# Mutating a helical minibinder against a bacterial YchJ-like protein

The target, a bacterial YchJ-like middle NTF2-like domain-containing protein: MDLCPCGSNLDYGSCCRPVIKGEKPAATAEQLMRSRYSAYVKKEMPYILESLHPDHRSDYDENSSKAWAERAQWHGIKILSTVKGGIEDSEGQVEFAVSYTENGFRQEHHELSSFKKEKGAWFFTTGKTMPKPVSRAEPKTGRNDPCTCGSGKKYKKCCGQ

The starting 63-residue minibinder: VSEEILRRIRELLEMLDVTQREITEIRIEQWQGDHRGSARLEFLLRIQERLQRELRRARRRAQ

The two are predicted to dock like this:
């Protein structure tokens, strides 16, 4: 059994693969988002382009996207919330967090993405990077402390911008 | 292990951190459908590869 990368706990062949391979359209904005994530994990670059709204495909670089998919160690996607994007909707938003490691640096990307359904197909339109969810603060270099880069500037006016 | 080699390793790690941060910013733009930074990204990836080779060399000399 090859579990779907999107975290549904379904087999990949019964979850994102049919959508990615064009056997059926994504039924919801969330399913499209999960399929886009799975496509990065599975290196299905044609789907990444095809799932972008046509107005947002300019300058698409398949080789760059494939290189990223190959370099990253993907740790998962977590769907945090949705606004519309259901079966009967024509637009929707999905808030999510994706975790991956590249070159030993662990990254977490938090995004609110917008989607449109046109002629029966969902497309990703735009995304907005979201601040990290509120968490307990830990002591760090203060904004007025000398910057750790050695510039002599306050952290907030140097590396903290 | 000489202090010079240890200093070099620390410098390379810092440069790799800065380079990766910019790579990550461009990766996020591409995730969001904006691929205009692809040329800059390619340049940064070549720099990163050189820095990684230098780091491996420095670590071997430290062992």
């Amino acid at each position: 059994m090859d579990l779907c990368p999107c975290g549904s706990n379904l087999d990949y062949g019964s979850c994102c693969r049919p959508v990615i391979k064009g056997e059926k359209p994504a039924a919801t904005a969330e399913q499209l988002m999960r399929s886009r994530y799975s496509a990065y994990v599975k290196k299905e670059m044609p789907y990444i382009l095809e799932s972008l709204h046509p107005d947002h495909r300019s300058d698409y670089d398949e080789n760059s996207s494939k290189a990223w998919a190959e370099r990253a160690q993907w740790h998962g996607i977590k769907i945090l919330s949705t606004v519309k994007g259901g079966i009967e909707d024509s637009e929707g938003q999905v808030e999510f967090a994706v975790s991956y490691t590249e070159n030993g640096f662990r990254q977490e990307h938090h995004e609110l993405s917008s989607f449109k359904k046109e002629k029966g197909a969902w497309f990703f339109t735009t995304g907005k990077t979201m601040p990290k969810p509120v968490s307990r603060a830990e002591p760090k270099t203060g904004r007025n402390d000398p910057c750790t880069c050695g510039s002599g500037k306050k952290y907030k006016k140097c590396c903290g911008q | 292990v000489s202090e010079e080699i240890l200093r070099r390793i620390r410098e390379l790690l810092e440069m790799l951190d800065v380079t990766q941060r910019e790579i990550t910013e461009i990766r996020i733009e591409q995730w969001q459908g904006d691929h205009r930074g692809s040329a800059r990204l390619e340049f940064l990836l070549r720099i990163q590869e050189r820095l990684q080779r230098e780091l491996r060399r420095a670590r071997r000399r430290a062992q």

The site on the target includes a hydrophobic patch formed by Met33, Tyr40, Trp68, Phe96 and Val98. Around it lie a strand surface with Glu102, Phe105, Gln107, His109 and Glu111, and a loop running through Asp59, Tyr60 and Asp61.

The binder's first helix sets Trp31 against the patch, with Arg27 and Gln32 at its edges. A connecting loop meets the target's loop, and Gln48 on the second helix hydrogen-bonds to target Asn103.

All structures and effects on binding here come from a prediction model, not from measurement. Each mutant is compared with the template, meaning the best design so far.

## Asp17His + Gln32Leu + Arg36Gln

This mutant scores below the template, and the model cannot place it reliably. In the template, binder Gln32 lies against target Glu111 and Gly127, and binder Arg36 against target Asp59, while Asp17 has no lasting contact. Putting a hydrocarbon beside one carboxylate and removing a positive charge beside another could both be costly.

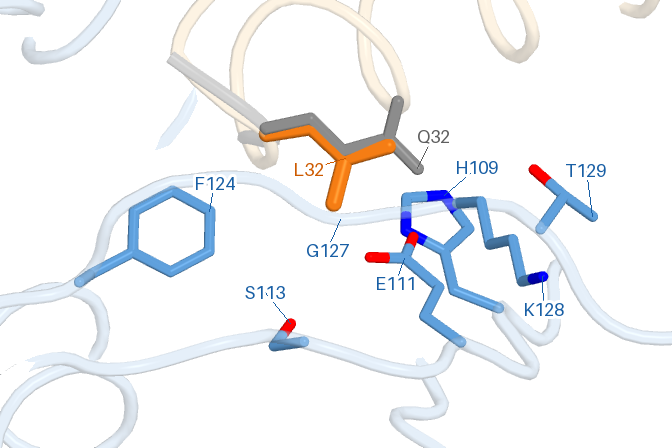
Gln32Leu near target Glu111, Phe124 and Gly127, with the old side chain gray, the new one orange and target residues blue. Throughout, dashed lines are the polar contacts of just the one model drawn; the text counts only contacts that most of the models share.

## Asp17Asn + Leu45Val

The prediction is essentially unchanged, so the template stays. Binder Asn17 only grazes target Phe105, and Val45 rests against target Arg71, which Leu45 merely brushed. These peripheral contacts seem to add little.

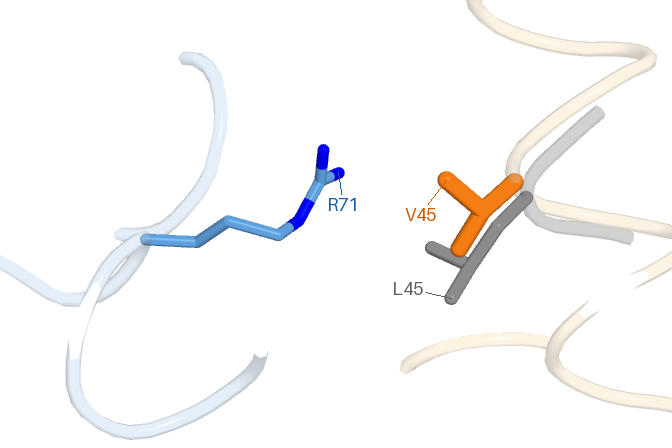
Leu45Val beside target Arg71.

## Gly33Tyr + Arg36Gln + Ser38Met

Here the predicted loss is large, and no dependable pose emerges. Binder Gly33 sits just within reach of target Leu52, His56 and Phe124, where a tyrosine ring may not fit. The mutant also replaces the binder residues that meet target Asp59 and Asp61, so the damage could come from several places around the loop.

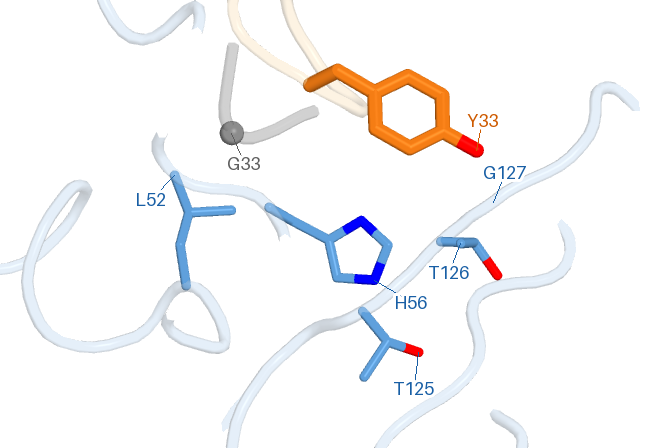
Gly33Tyr with target Leu52, His56 and Gly127.

## Leu16Arg + Ser38Asp + Leu45Ile

Predicted binding is weaker. Binder Arg16 and Ile45 make closer contact with target Phe105 and Arg71, respectively, and binder Glu49 gains a salt bridge to Arg71. However, Asp38, while touching target Ser64, puts a negative charge beside target Asp61, where serine was neutral. That repulsion plausibly outweighs the added contacts.

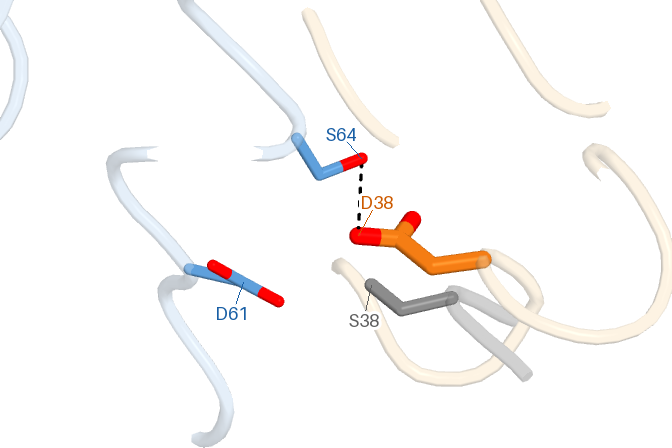
Ser38Asp next to target Asp61 and Ser64.

## Thr19Val + Trp31Phe + Ser38Ala

This combination comes out behind in the prediction. Binder Phe31 stays on the hydrophobic patch but no longer reaches target Trp74 or Val98. Lacking the indole NH, it also loses tryptophan's hydrogen bond to target Glu111. Binder Ala38 still touches target Asp61 and position 19 stays off the interface, making the smaller ring the likeliest cause.

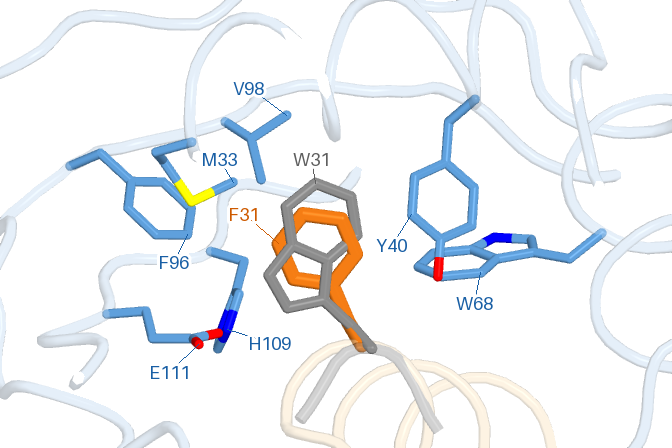
Trp31Phe among target Met33, Tyr40, Trp68, Phe96, Val98 and Glu111.

## Arg27His + Gln32Val + Leu41Ile

These mutations are expected to reduce affinity, and the binder's placement becomes uncertain. Binder Arg27 lies on target Trp68 and forms a salt bridge with Glu102, which the shorter, mostly neutral histidine is unlikely to reproduce. Val32 again puts a nonpolar group where glutamine met target Glu111. Binder Leu41 had only glancing contact with target Ser64.

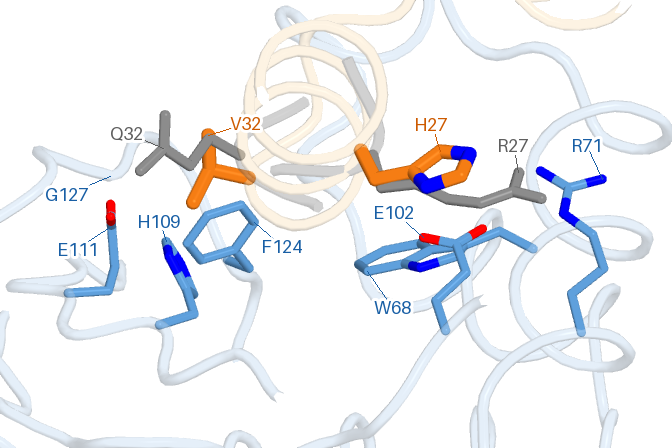
Gln32Val and Arg27His with target Trp68, Glu102, Glu111 and Gly127.

## Arg27Tyr + Arg36Glu + Leu45Phe

The mutant scores far below the template, with no trustworthy pose. Binder Tyr27 cannot form the salt bridge to target Glu102, and Glu36 would face target Asp59 with a like charge. Phe45 adds bulk near target Arg71. Losing both arginines at this acidic rim is a reasonable explanation, though untested on its own.

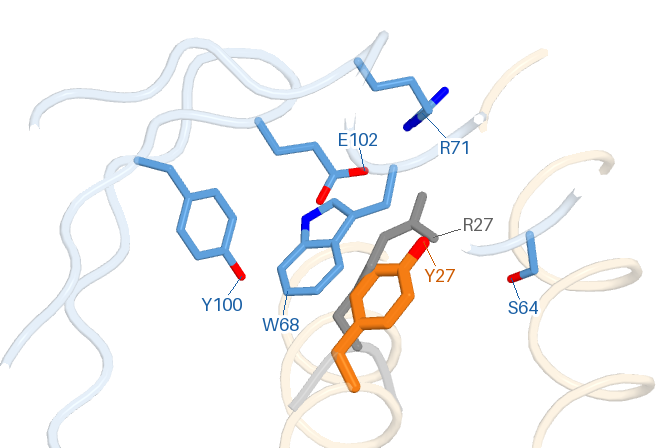
Arg27Tyr laid onto the template's pose, near target Trp68, Arg71 and Glu102.

## Trp31Val + Gln48His

Predicted binding is much weaker, and the model finds no convincing arrangement. Valine at binder position 31 is probably too small to cover the patch that tryptophan spans. Histidine at binder position 48 may also fail to preserve glutamine's hydrogen bond to target Asn103.

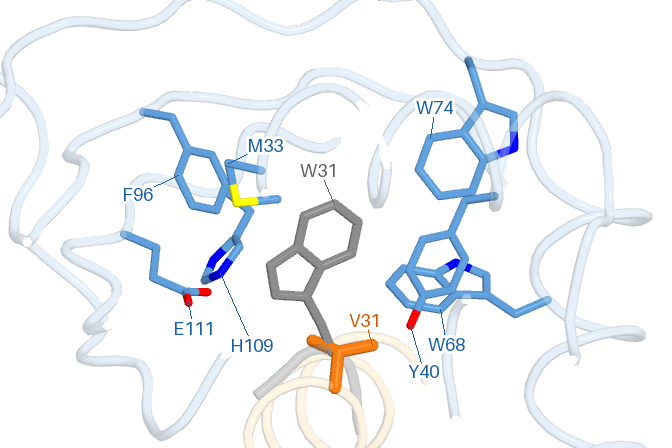
Trp31Val laid onto the template's pose, with target Met33, Tyr40, Trp68, Trp74 and Phe96.

## Thr24Tyr + Arg27Lys + Leu45Met

This set falls far behind in the prediction and has no reliable pose. Binder Thr24 sits against target Gln107, where tyrosine could be too bulky. Lys27 keeps the charge but lacks arginine's flat guanidinium group, which may suit target Trp68 and Glu102 better. The effect of Met45, near target Arg71, cannot be separated from these.

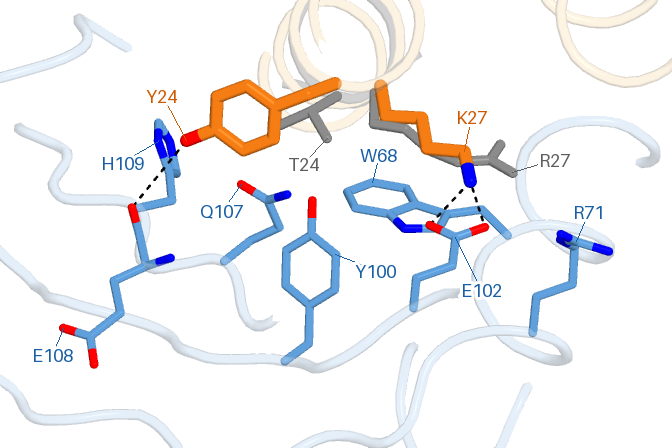
Arg27Lys and Thr24Tyr with target Trp68, Glu102 and Gln107.

## Leu16Gln + Trp31Phe + Gln32Arg

The result is a large predicted gain, and this mutant becomes the template. Binder Arg32 turns glutamine's simple contact with target Glu111 into a salt bridge, reaches Phe124 and hydrogen-bonds to Thr129. Binder Gln16 settles against target Phe105. Phe31 again gives up target Trp74, Val98 and the Glu111 hydrogen bond, but its backbone now bonds to target Arg36.

The binder's loop also engages more closely. Its Gly33 and His35 form backbone-to-backbone hydrogen bonds with target Tyr60 and Asp59, respectively, and His35 touches target Ser64. Since Trp31Phe was part of an earlier loss, Arg32 is the more plausible driver, although it is not tested alone.

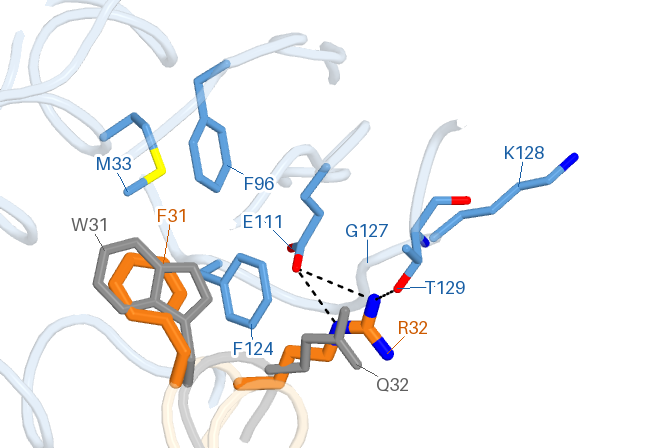
Trp31Phe and Gln32Arg with target Met33, Phe96, Glu111, Phe124 and Thr129.

## Glu14Asp + Leu41Val

This pair scores above the template and replaces it. Neither binder position makes a steady target contact before or after. Elsewhere, binder His35 picks up target Ser65 and binder Leu45 picks up target Glu102. The effect may be indirect, and the contacts do not really explain it.

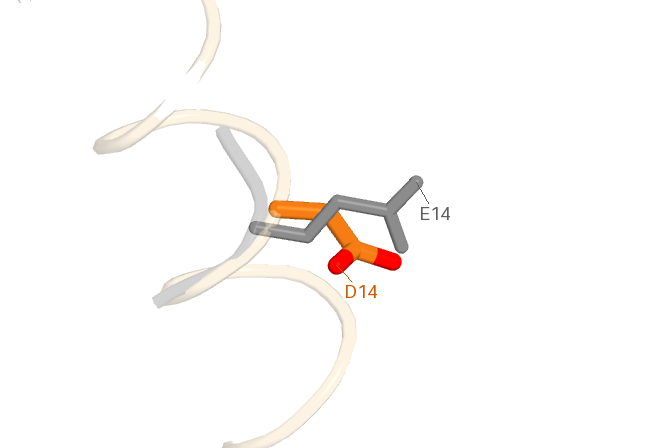
Glu14Asp, with no target residue close enough to be drawn.

## Phe31Gly + Arg36Gln

A predicted loss follows, along with a shift in pose. Binder Gly31 keeps the backbone hydrogen bond to target Arg36 but has no side chain to cover the hydrophobic patch. Binder Gln36 still touches target Asp59, without the salt bridge arginine makes in this template.

The loop's backbone bonds to target Asp59 and Tyr60 disappear too. New hydrogen bonds, from binder Gln20 to target Asn103 and binder Gln30 to target Ser64, apparently do not compensate.

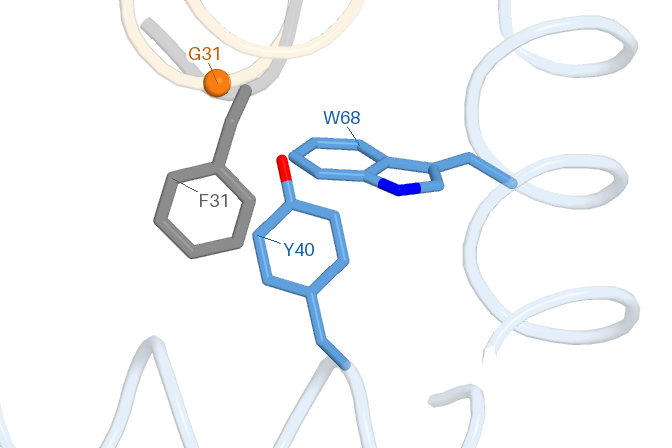
Phe31Gly near target Tyr40 and Trp68, with the old binder laid onto the new pose.

## Thr24Val + Phe31Trp + Gly37Gln

These mutations are expected to enhance affinity, and all are carried into the next template. Compared with phenylalanine, binder Trp31 loses target Met33 but extends to Val98, His109 and Phe124, probably filling the site better. Binder Val24 trades threonine's hydrogen bond to target Gln107 for a packing contact, while Gln37 has no consistent partner. The larger ring is the most likely contributor.

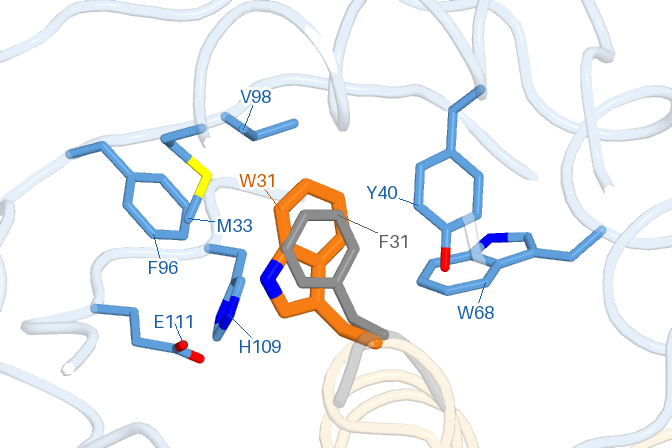
Phe31Trp among target Tyr40, Trp68, Phe96, Val98 and His109.

## Gln16Ser + Gln48Ile + Arg56Leu

The mutant scores well below the template and cannot be docked with any certainty. Binder Gln16 and Gln48 both lean on target Phe105, and Gln48 also hydrogen-bonds to Asn103. Serine may be too short to reach the ring, and isoleucine's side chain cannot make that bond. Binder Arg56 had no regular target contact to lose.

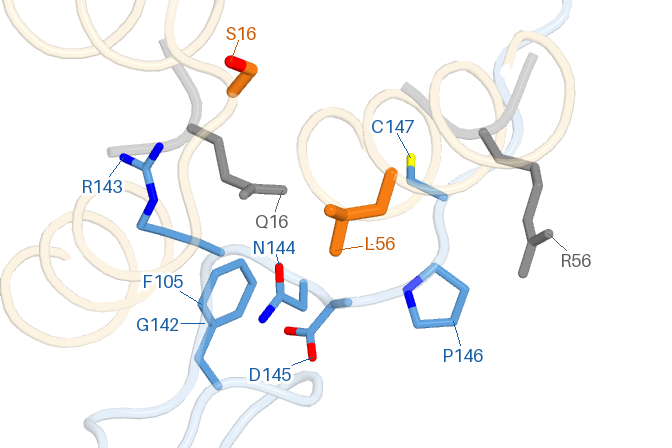
Arg56Leu and Gln16Ser laid onto the template's pose, near target Phe105 and the Gly142 to Cys147 segment.

## Gln16Leu + Val24Ile + Arg40Tyr

This one comes out about level in the prediction, and the template is kept. Binder Leu16 and Ile24 preserve the contacts with target Phe105 and Gln107, and position 40 stays off the interface. Tolerance of leucine at 16 suggests that Gln16 was not the main source of the earlier large gain.

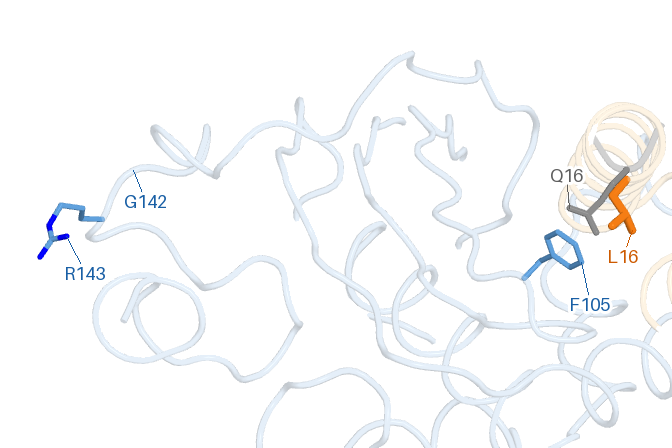
Gln16Leu with target Phe105, Gly142 and Arg143.

## Val24Ala + Arg27Glu + Phe43Ala

Predicted binding is weaker, and the pose moves. Binder Glu27 forms a salt bridge with target Arg71 and hydrogen-bonds to Trp68 and Tyr100, but now faces Glu102 with a like charge. Binder Ala24 hardly reaches target Gln107, and Trp31 exchanges target Phe124 for Met33.

Binder position 43 has no steady target contact, though removing its ring could affect the binder's own packing. The charge reversal is therefore only one candidate cause.

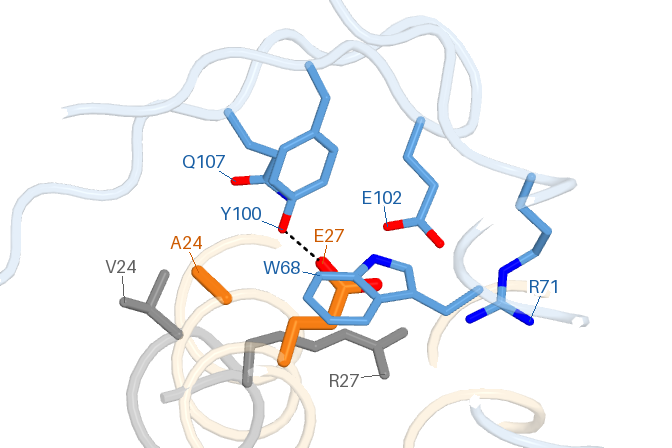
Arg27Glu and Val24Ala with target Trp68, Arg71, Tyr100, Glu102 and Gln107.

## The best design

The best design is the template produced by Thr24Val + Phe31Trp + Gly37Gln: VSEEILRRIRELLDMQDVTQREIVEIRIEQWRGDHRQSARVEFLLRIQERLQRELRRARRRAQ

Relative to the start, it carries Glu14Asp + Leu16Gln + Thr24Val + Gln32Arg + Gly37Gln + Leu41Val, with tryptophan restored at 31. It scores far above the starting design, and its interface is predicted with confidence.

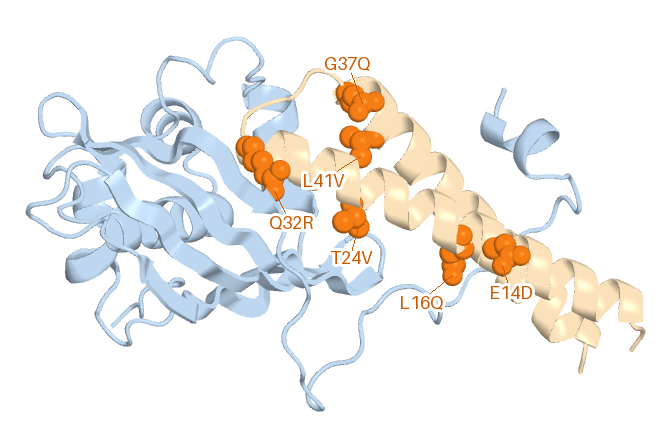
The final complex, with the target pale blue, the binder pale orange and side chains that differ from the start as orange spheres.

## What this target wants from a binder

The predictions favor a large aromatic residue at binder position 31, preferably tryptophan, against target Tyr40, Trp68, Phe96 and Val98. They also favor arginines around it, at 32 for target Glu111, at 27 for Glu102 and Trp68, and at 36 for Asp59. Every mutant replacing Arg27 or Arg36 comes out behind, though always with other mutations present.

In the binder's loop, the favored design keeps Gly33 and His35, whose backbones pair with the target's loop, and serine at 38. Further out, it has Gln48 for target Asn103, valine or isoleucine at 24 for Gln107, and glutamine or leucine at 16 for Phe105.

The predictions argue against small residues at 31, aliphatic ones at 32, bulk at 24 or 33, and acidic side chains facing target Asp59, Asp61 or Glu102. Because the mutations come in groups, each of these single-position preferences remains an inference.